The target was a DUF1877 domain-containing protein from Streptomyces.

Target sequence: MGMSVTKWRLTEDEFIRGIDFLESRFEEAQGEEDWGEETNFSNFCEIGELWDLVSVAISGVPIPAQGVGSLVVLGGDMLGEVGEPGELITVLTRQEVAEAAHFLRDLSIDSIVSTCEQLSTLPDFVISEVRQKLEDLQYFYALAAQEGHLMVTRVYGP

Starting minibinder sequence: DLIKILKIIIEILEILLEKAKEKKKDSEEKAEIIRKIFLMMFIAETIINLLENQEDDDNDSNSKQIKILLKILIILLRKYFKRIIRFLRQ

In silico complex, binder last:
Amino acid sequence: MGMSVTKWRLTEDEFIRGIDFLESRFEEAQGEEDWGEETNFSNFCEIGELWDLVSVAISGVPIPAQGVGSLVVLGGDMLGEVGEPGELITVLTRQEVAEAAHFLRDLSIDSIVSTCEQLSTLPDFVISEVRQKLEDLQYFYALAAQEGHLMVTRVYGP
Amino acid sequence: DLIKILKIIIEILEILLEKAKEKKKDSEEKAEIIRKIFLMMFIAETIINLLENQEDDDNDSNSKQIKILLKILIILLRKYFKRIIRFLRQ
Repeated sequence: MGMSVTKWRLTEDEFIRGIDFLESRFEEAQGEEDWGEETNFSNFCEIGELWDLVSVAISGVPIPAQGVGSLVVLGGDMLGEVGEPGELITVLTRQEVAEAAHFLRDLSIDSIVSTCEQLSTLPDFVISEVRQKLEDLQYFYALAAQEGHLMVTRVYGP
Repeated sequence: DLIKILKIIIEILEILLEKAKEKKKDSEEKAEIIRKIFLMMFIAETIINLLENQEDDDNDSNSKQIKILLKILIILLRKYFKRIIRFLRQ
């Protein structure tokens, strides 16, 4: 029972093809992850349902209003309009990806997780998953920045 | 007026929160319901704060974030409102 956040790094050529292409690519990538084999997920990062806790660890709030912290989990330009049906898709420019990657590179994930009071009351397996998602994001953003990619984020639910 | 609508939503969510807290049986479902209500209230309050503190010359960054927050709030309301009501009626 939750909403899940996923990220996809892509070239400008892939992005120019539009929203229907991106949704088709998200469905393919998610299907591969969901069916669990050792597949190449180098273009896809699942944050999952704990996305708001990941944001709390980074910025102290579930969704920051401002700053580079707002780029990491949910940020950028929204595709489509607020009133349109469908799920949220956002896009970070190459520059925004580089800024987010730089911010993440300098984080001490162990320090952040161990000092976050809002996480301290949660079960150890939840805290461990938040730590893993932060490590995944750190790696994923570094790779995207290295390749000069855009970042697309999708918020969806069951 | 968006701020007025958001304040009404927060008032409704406060009522649902109190009813959820009154449930006698502590459960994982109760905890998750309470957490989602808090998240929706936080988002609505954040949007109000951005709107009330918005200045004419910084509108691009705030406008982008407001749109994202509104979309997330709408999605959360659509997905969880009936689940919350069902939970409260148990």

All structures and effects on binding described here are a model's predictions, plausible estimates rather than measurements.

The first variant carried K64R in the binder's third helix, where Lys64 formed a salt bridge with target Asp77. It was predicted to bind more tightly than the starting design and became the working design. Arg64 kept that bridge, formed another with target Glu96 and hydrogen bonded to the backbone of target Gly76. Its broad guanidinium group probably suited this acidic patch by engaging both carboxylates at once.

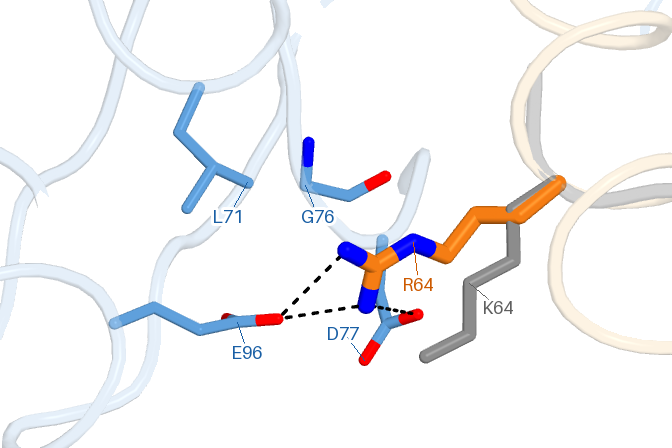
K64R near target Gly76, Asp77 and Glu96, with the old side chain in gray, the new one in orange and target residues in blue. Here and below, any dashes link polar atoms that lie close in one sampled model; a bond that most other predictions lack is treated as absent in the text.

K67Y replaced a lysine that lay against target Met78 and Val82. All told, the variant bound far more weakly in the model and was discarded. Tyr67 touched the same residues, while binder Arg64 lost its backbone hydrogen bond and binder Leu70 left target Val82. These small changes hardly explained so large a drop, although a rigid ring may have fitted poorly here.

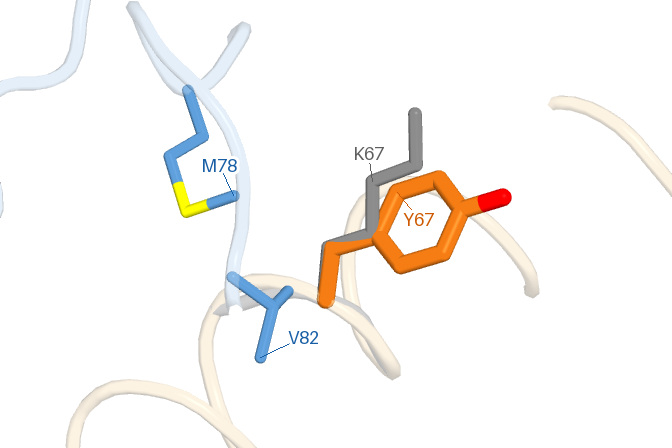
K67Y beside target Met78 and Val82.

F42R and I68S were introduced together. Binder Phe42, in the second helix, rested on target Val61 and Pro62, and binder Ile68 on target Gly75 and Thr90. The pair was judged likely to be highly detrimental to binding and was rejected. No reliable bound structure emerged. Both substitutions put polar groups in place of hydrophobic packing, so either could have been responsible.

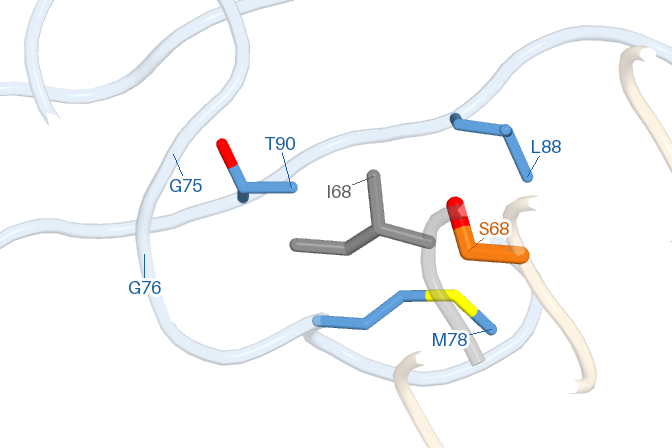
I68S among target Gly75, Gly76, Met78, Leu88 and Thr90.

T46V altered a second-helix threonine in contact with target Ala65. It appeared to leave predicted affinity lower and was not kept. Val46 still touched Ala65, so the contacts offered no explanation. As the two side chains have similar shapes, the threonine hydroxyl may have mattered.

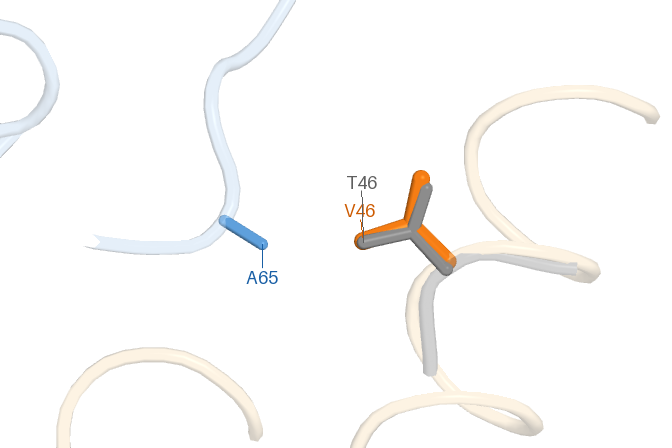
T46V next to target Ala65.

The next variant combined R64F and K71F. Binder Arg64 bridged target Asp77 and Glu96, while binder Lys71 lay along target Met78, Val82 and Leu88 and hydrogen bonded to the backbone of Glu84. These substitutions strongly disfavored binding in the prediction and were dropped. The model could not place the binder with confidence. Phenylalanine can form neither salt bridges nor side-chain hydrogen bonds, a plausible cause at either position.

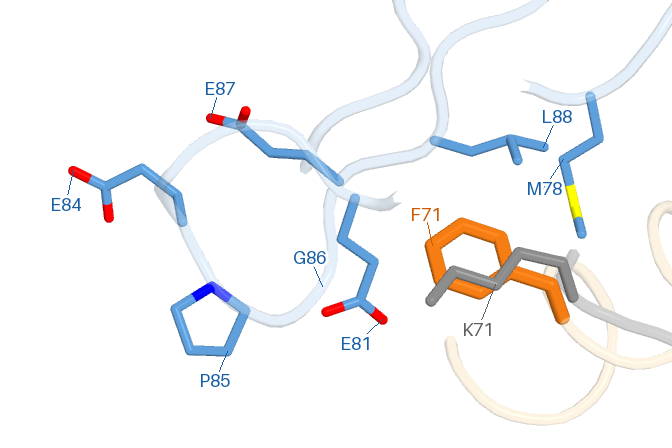
K71F with target Met78, Glu81 and the stretch from Glu84 to Leu88.

F42Y and L69A changed the binder's phenylalanine on target Val61 and Pro62 and its leucine on target Ile63. The variant was expected to bind about as well as the working design, which stayed in place. Both new residues retained these partners, although binder Arg64 lost its backbone hydrogen bond. Tyrosine presumably preserved the ring packing, and position 69 seemed not to need a large side chain.

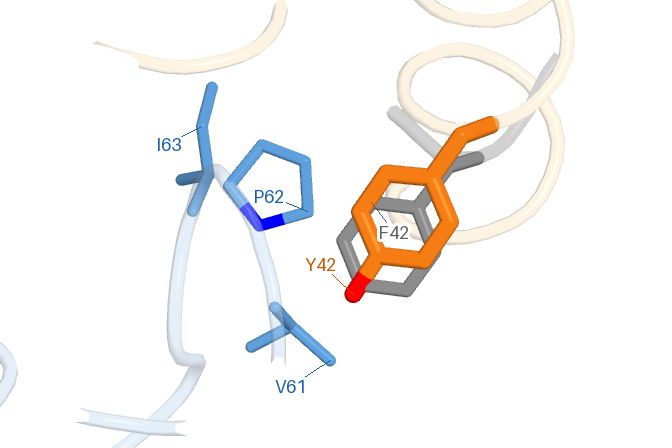
F42Y near target Val61, Pro62 and Ile63.

I75M and K79Q lay near the target's N terminus, where binder Ile75 touched Met3 and binder Lys79 touched Gly2 and Met3. Overall, the variant bound more strongly in the model and became the working design. Met75 reached target Val155 as well as Met3, and Gln79 hydrogen bonded to the backbone of target Met1 and contacted Gly2 and Pro158. A longer, flexible hydrophobic chain and a neutral amide may each have suited this meeting of the target's chain ends, but their contributions were not separated.

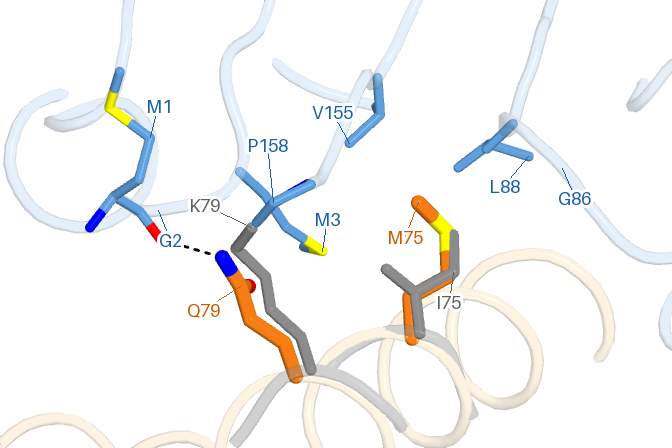
I75M and K79Q with target Met1, Gly2, Met3, Val155 and Pro158.

L69G and I74K replaced a leucine packed against target Ile63 and an isoleucine that only grazed target Val82. The pair was predicted to benefit binding and was carried forward. Gly69 made little contact, whereas Lys74 hydrogen bonded to the backbone of target Val82 and Gly83.

The neighboring interface also shifted. Binder Ile43 gained target Pro62, binder Thr46 moved from target Ala65 to Ile63, and binder Asn62 hydrogen bonded to target Gln66. Binder Phe42 left target Val61, and binder Gln65 lost a hydrogen bond to target Pro64. Removing the leucine may have let the helices settle differently, but neither substitution could be credited alone.

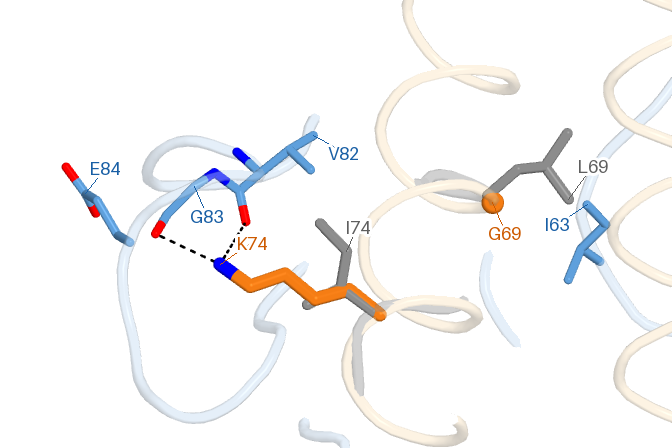
I74K and L69G with target Ile63, Val82, Gly83 and Glu84.

D26K, in a binder loop, and K82E, in the third helix, reversed the charges of residues with no lasting target contact. Predicted affinity seemed to remain about where it was, and the pair was not adopted. The new residues also stayed clear of the target, which probably explained the tolerance.

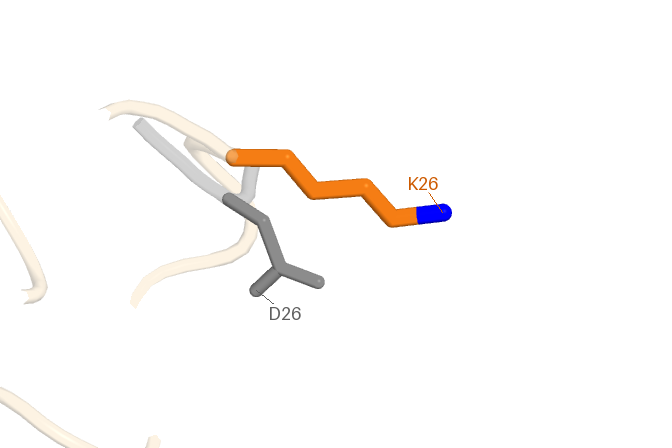
D26K, with no target residue close enough to be drawn.

L51A and Q65N shortened a binder leucine outside the interface and a glutamine that touched target Pro64 and Ala65, hydrogen bonding to the latter's backbone. They had an essentially neutral influence on modelled binding and were not retained. Ala51 remained away from the target. Asn65 lost its packing on Ala65 but kept the Pro64 contact and the hydrogen bond, suggesting that a shorter amide sufficed.

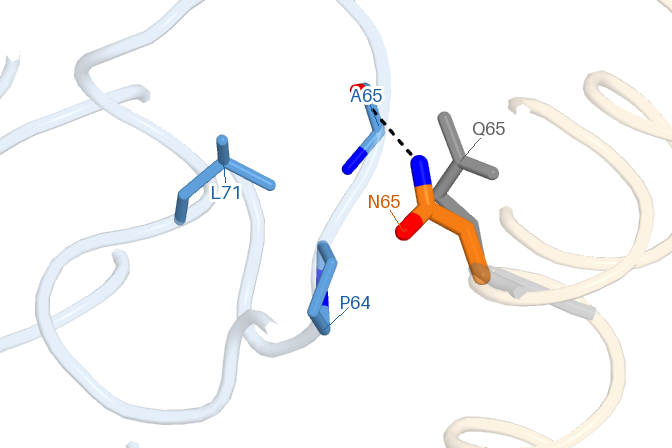
Q65N, from the variant with L51A, near target Pro64, Ala65 and Leu71.

Q65N was then paired with E45Q, at a second-helix position that did not engage the target. This variant was expected to bind roughly as tightly as the working design, which was kept. Asn65 behaved as before and Gln45 found no partner. Binder Lys74 lost its hydrogen bond to target Val82, apparently at little cost.

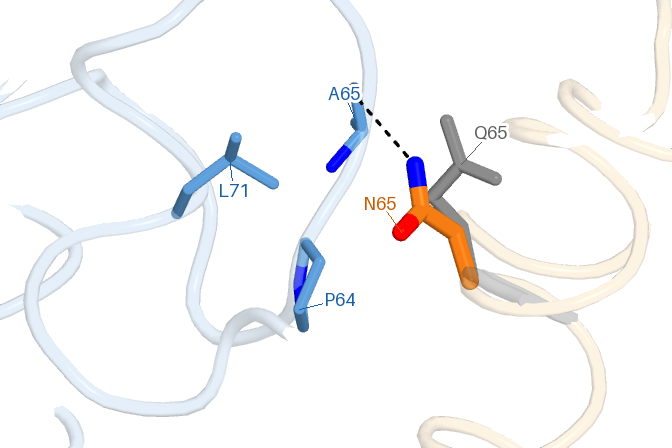
Q65N, from the variant with E45Q, near target Pro64, Ala65 and Leu71.

S61E and N62L altered the start of the third helix, where binder Ser61 had no steady partner and binder Asn62 hydrogen bonded to target Gln66. On balance, the variant bound no differently in the model and was set aside. Glu61 only brushed target Leu71, and Leu62 only brushed Gln66. The lost hydrogen bond therefore seemed to contribute little.

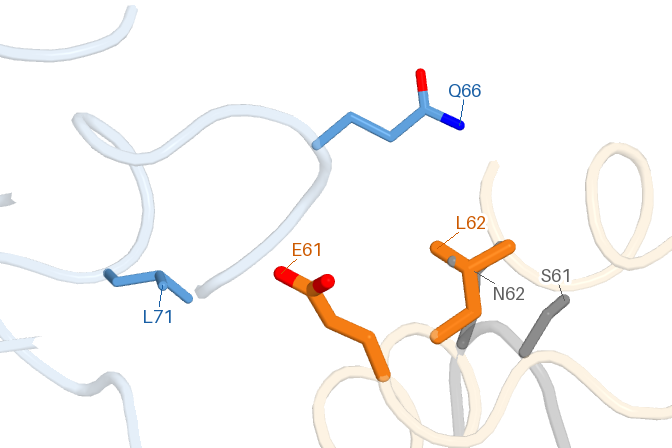
N62L and S61E near target Gln66 and Leu71.

D58P changed a binder loop residue that did not engage the target. It was judged likely to be neutral for binding and was not taken up. Pro58 also made no steady contact, and the loop presumably accommodated its restricted backbone.

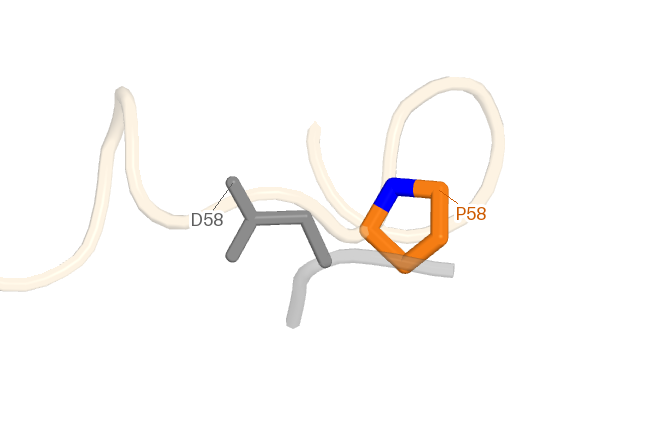
D58P, with no target residue within drawing range.

I72V and Y80F were tested together. Binder Ile72 sat in a hydrophobic pocket formed by target Met3, Trp51, Leu74, Leu88 and Val155, while binder Tyr80 skimmed target Met1 and Gly2. The pair appeared to leave computed affinity about unchanged and was not adopted. Val72 kept only the Trp51 contact, and Phe80 remained marginal. A smaller nonpolar side chain apparently served the pocket adequately.

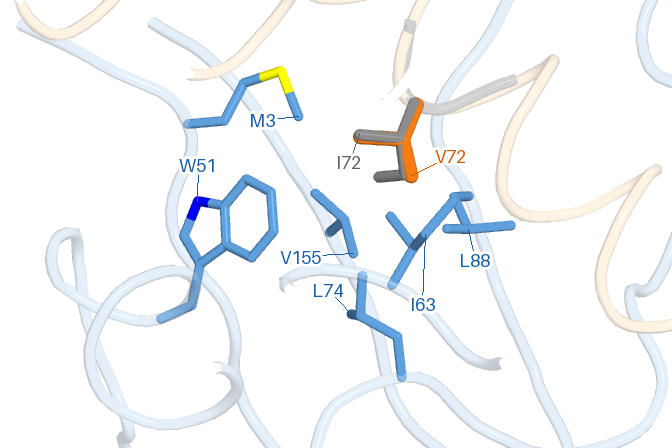
I72V among target Met3, Trp51, Ile63, Leu74, Leu88 and Val155.

K67E and K74Y replaced the binder lysine lying on target Met78 and Val82 and the one bonded to the backbone of target Val82 and Gly83. Their joint influence on predicted binding was about neutral, and the working design stood. Glu67 scarcely touched Met78, and Tyr74 packed against target Pro85. Binder Leu70 and Lys71 lost target Val82, Lys71 lost a hydrogen bond to target Gly86, and binder Met75 gained contact with Gly86. New packing may have offset the losses, and neither replaced lysine seemed indispensable.

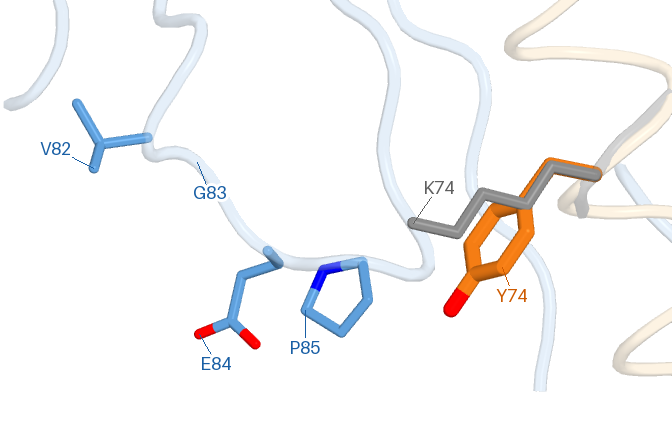
K74Y alongside target Val82, Gly83, Glu84 and Pro85.

K4T changed a first-helix residue with no persistent target contact. The variant was expected to bind about as well as the working design and was not kept. Thr4 likewise lay outside the interface, which probably accounted for the result.

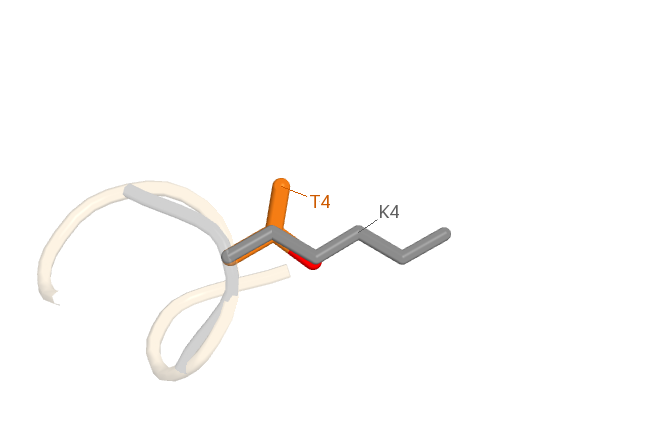
K4T, with no target residue near enough to be shown.

R35Q and I72N replaced the binder arginine that formed a salt bridge with target Asp52 and touched Leu53, and the isoleucine in the pocket at target Trp51. Altogether, the variant bound much more weakly in the model and was rejected. No dependable binding arrangement was found. Losing the salt bridge, placing an amide in a hydrophobic pocket, or both could have been responsible.

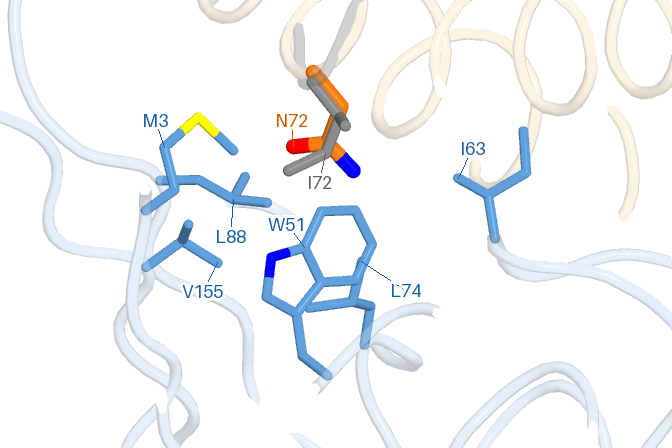
I72N, overlaid on the working design's pose, with target Met3, Trp51, Ile63, Leu74, Leu88 and Val155.

The best design carried K64R, L69G, I74K, I75M and K79Q. It was predicted to bind far better than the starting design, with a confidently modelled interface.

Final sequence: DLIKILKIIIEILEILLEKAKEKKKDSEEKAEIIRKIFLMMFIAETIINLLENQEDDDNDSNSRQIKIGLKILKMLLRQYFKRIIRFLRQ

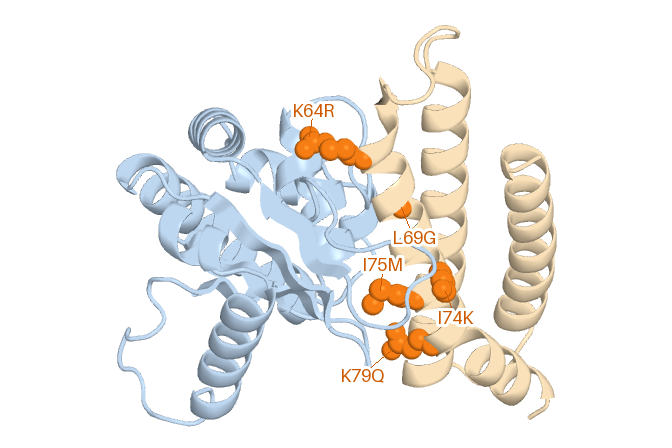
The final complex, with the target in pale blue, the binder in pale orange and side chains that differ from the start as orange spheres.

Overall, the predictions favored hydrophobic packing from the binder's second and third helices, bordered by basic residues. Arginine at binder position 64, facing target Asp77 and Glu96, was the only gain traced to a single substitution. Evidence from paired substitutions supported keeping binder Arg35 opposite target Asp52, an aromatic ring at 42 on target Pro62, isoleucine at 68, lysine at 71 along the loop around target Glu84, and isoleucine or valine at 72 against target Trp51. Also favored as pairs were binder Met75 with Gln79 at the target's chain ends, and binder Gly69 with Lys74. Either glutamine or asparagine served at 65, and the positions tested outside the interface tolerated change.

The predictions argued against tyrosine at binder position 67 and valine at 46. They also disfavored the variants that put polar residues at 42 and 68, phenylalanines at 64 and 71, or neutral amides at 35 and 72.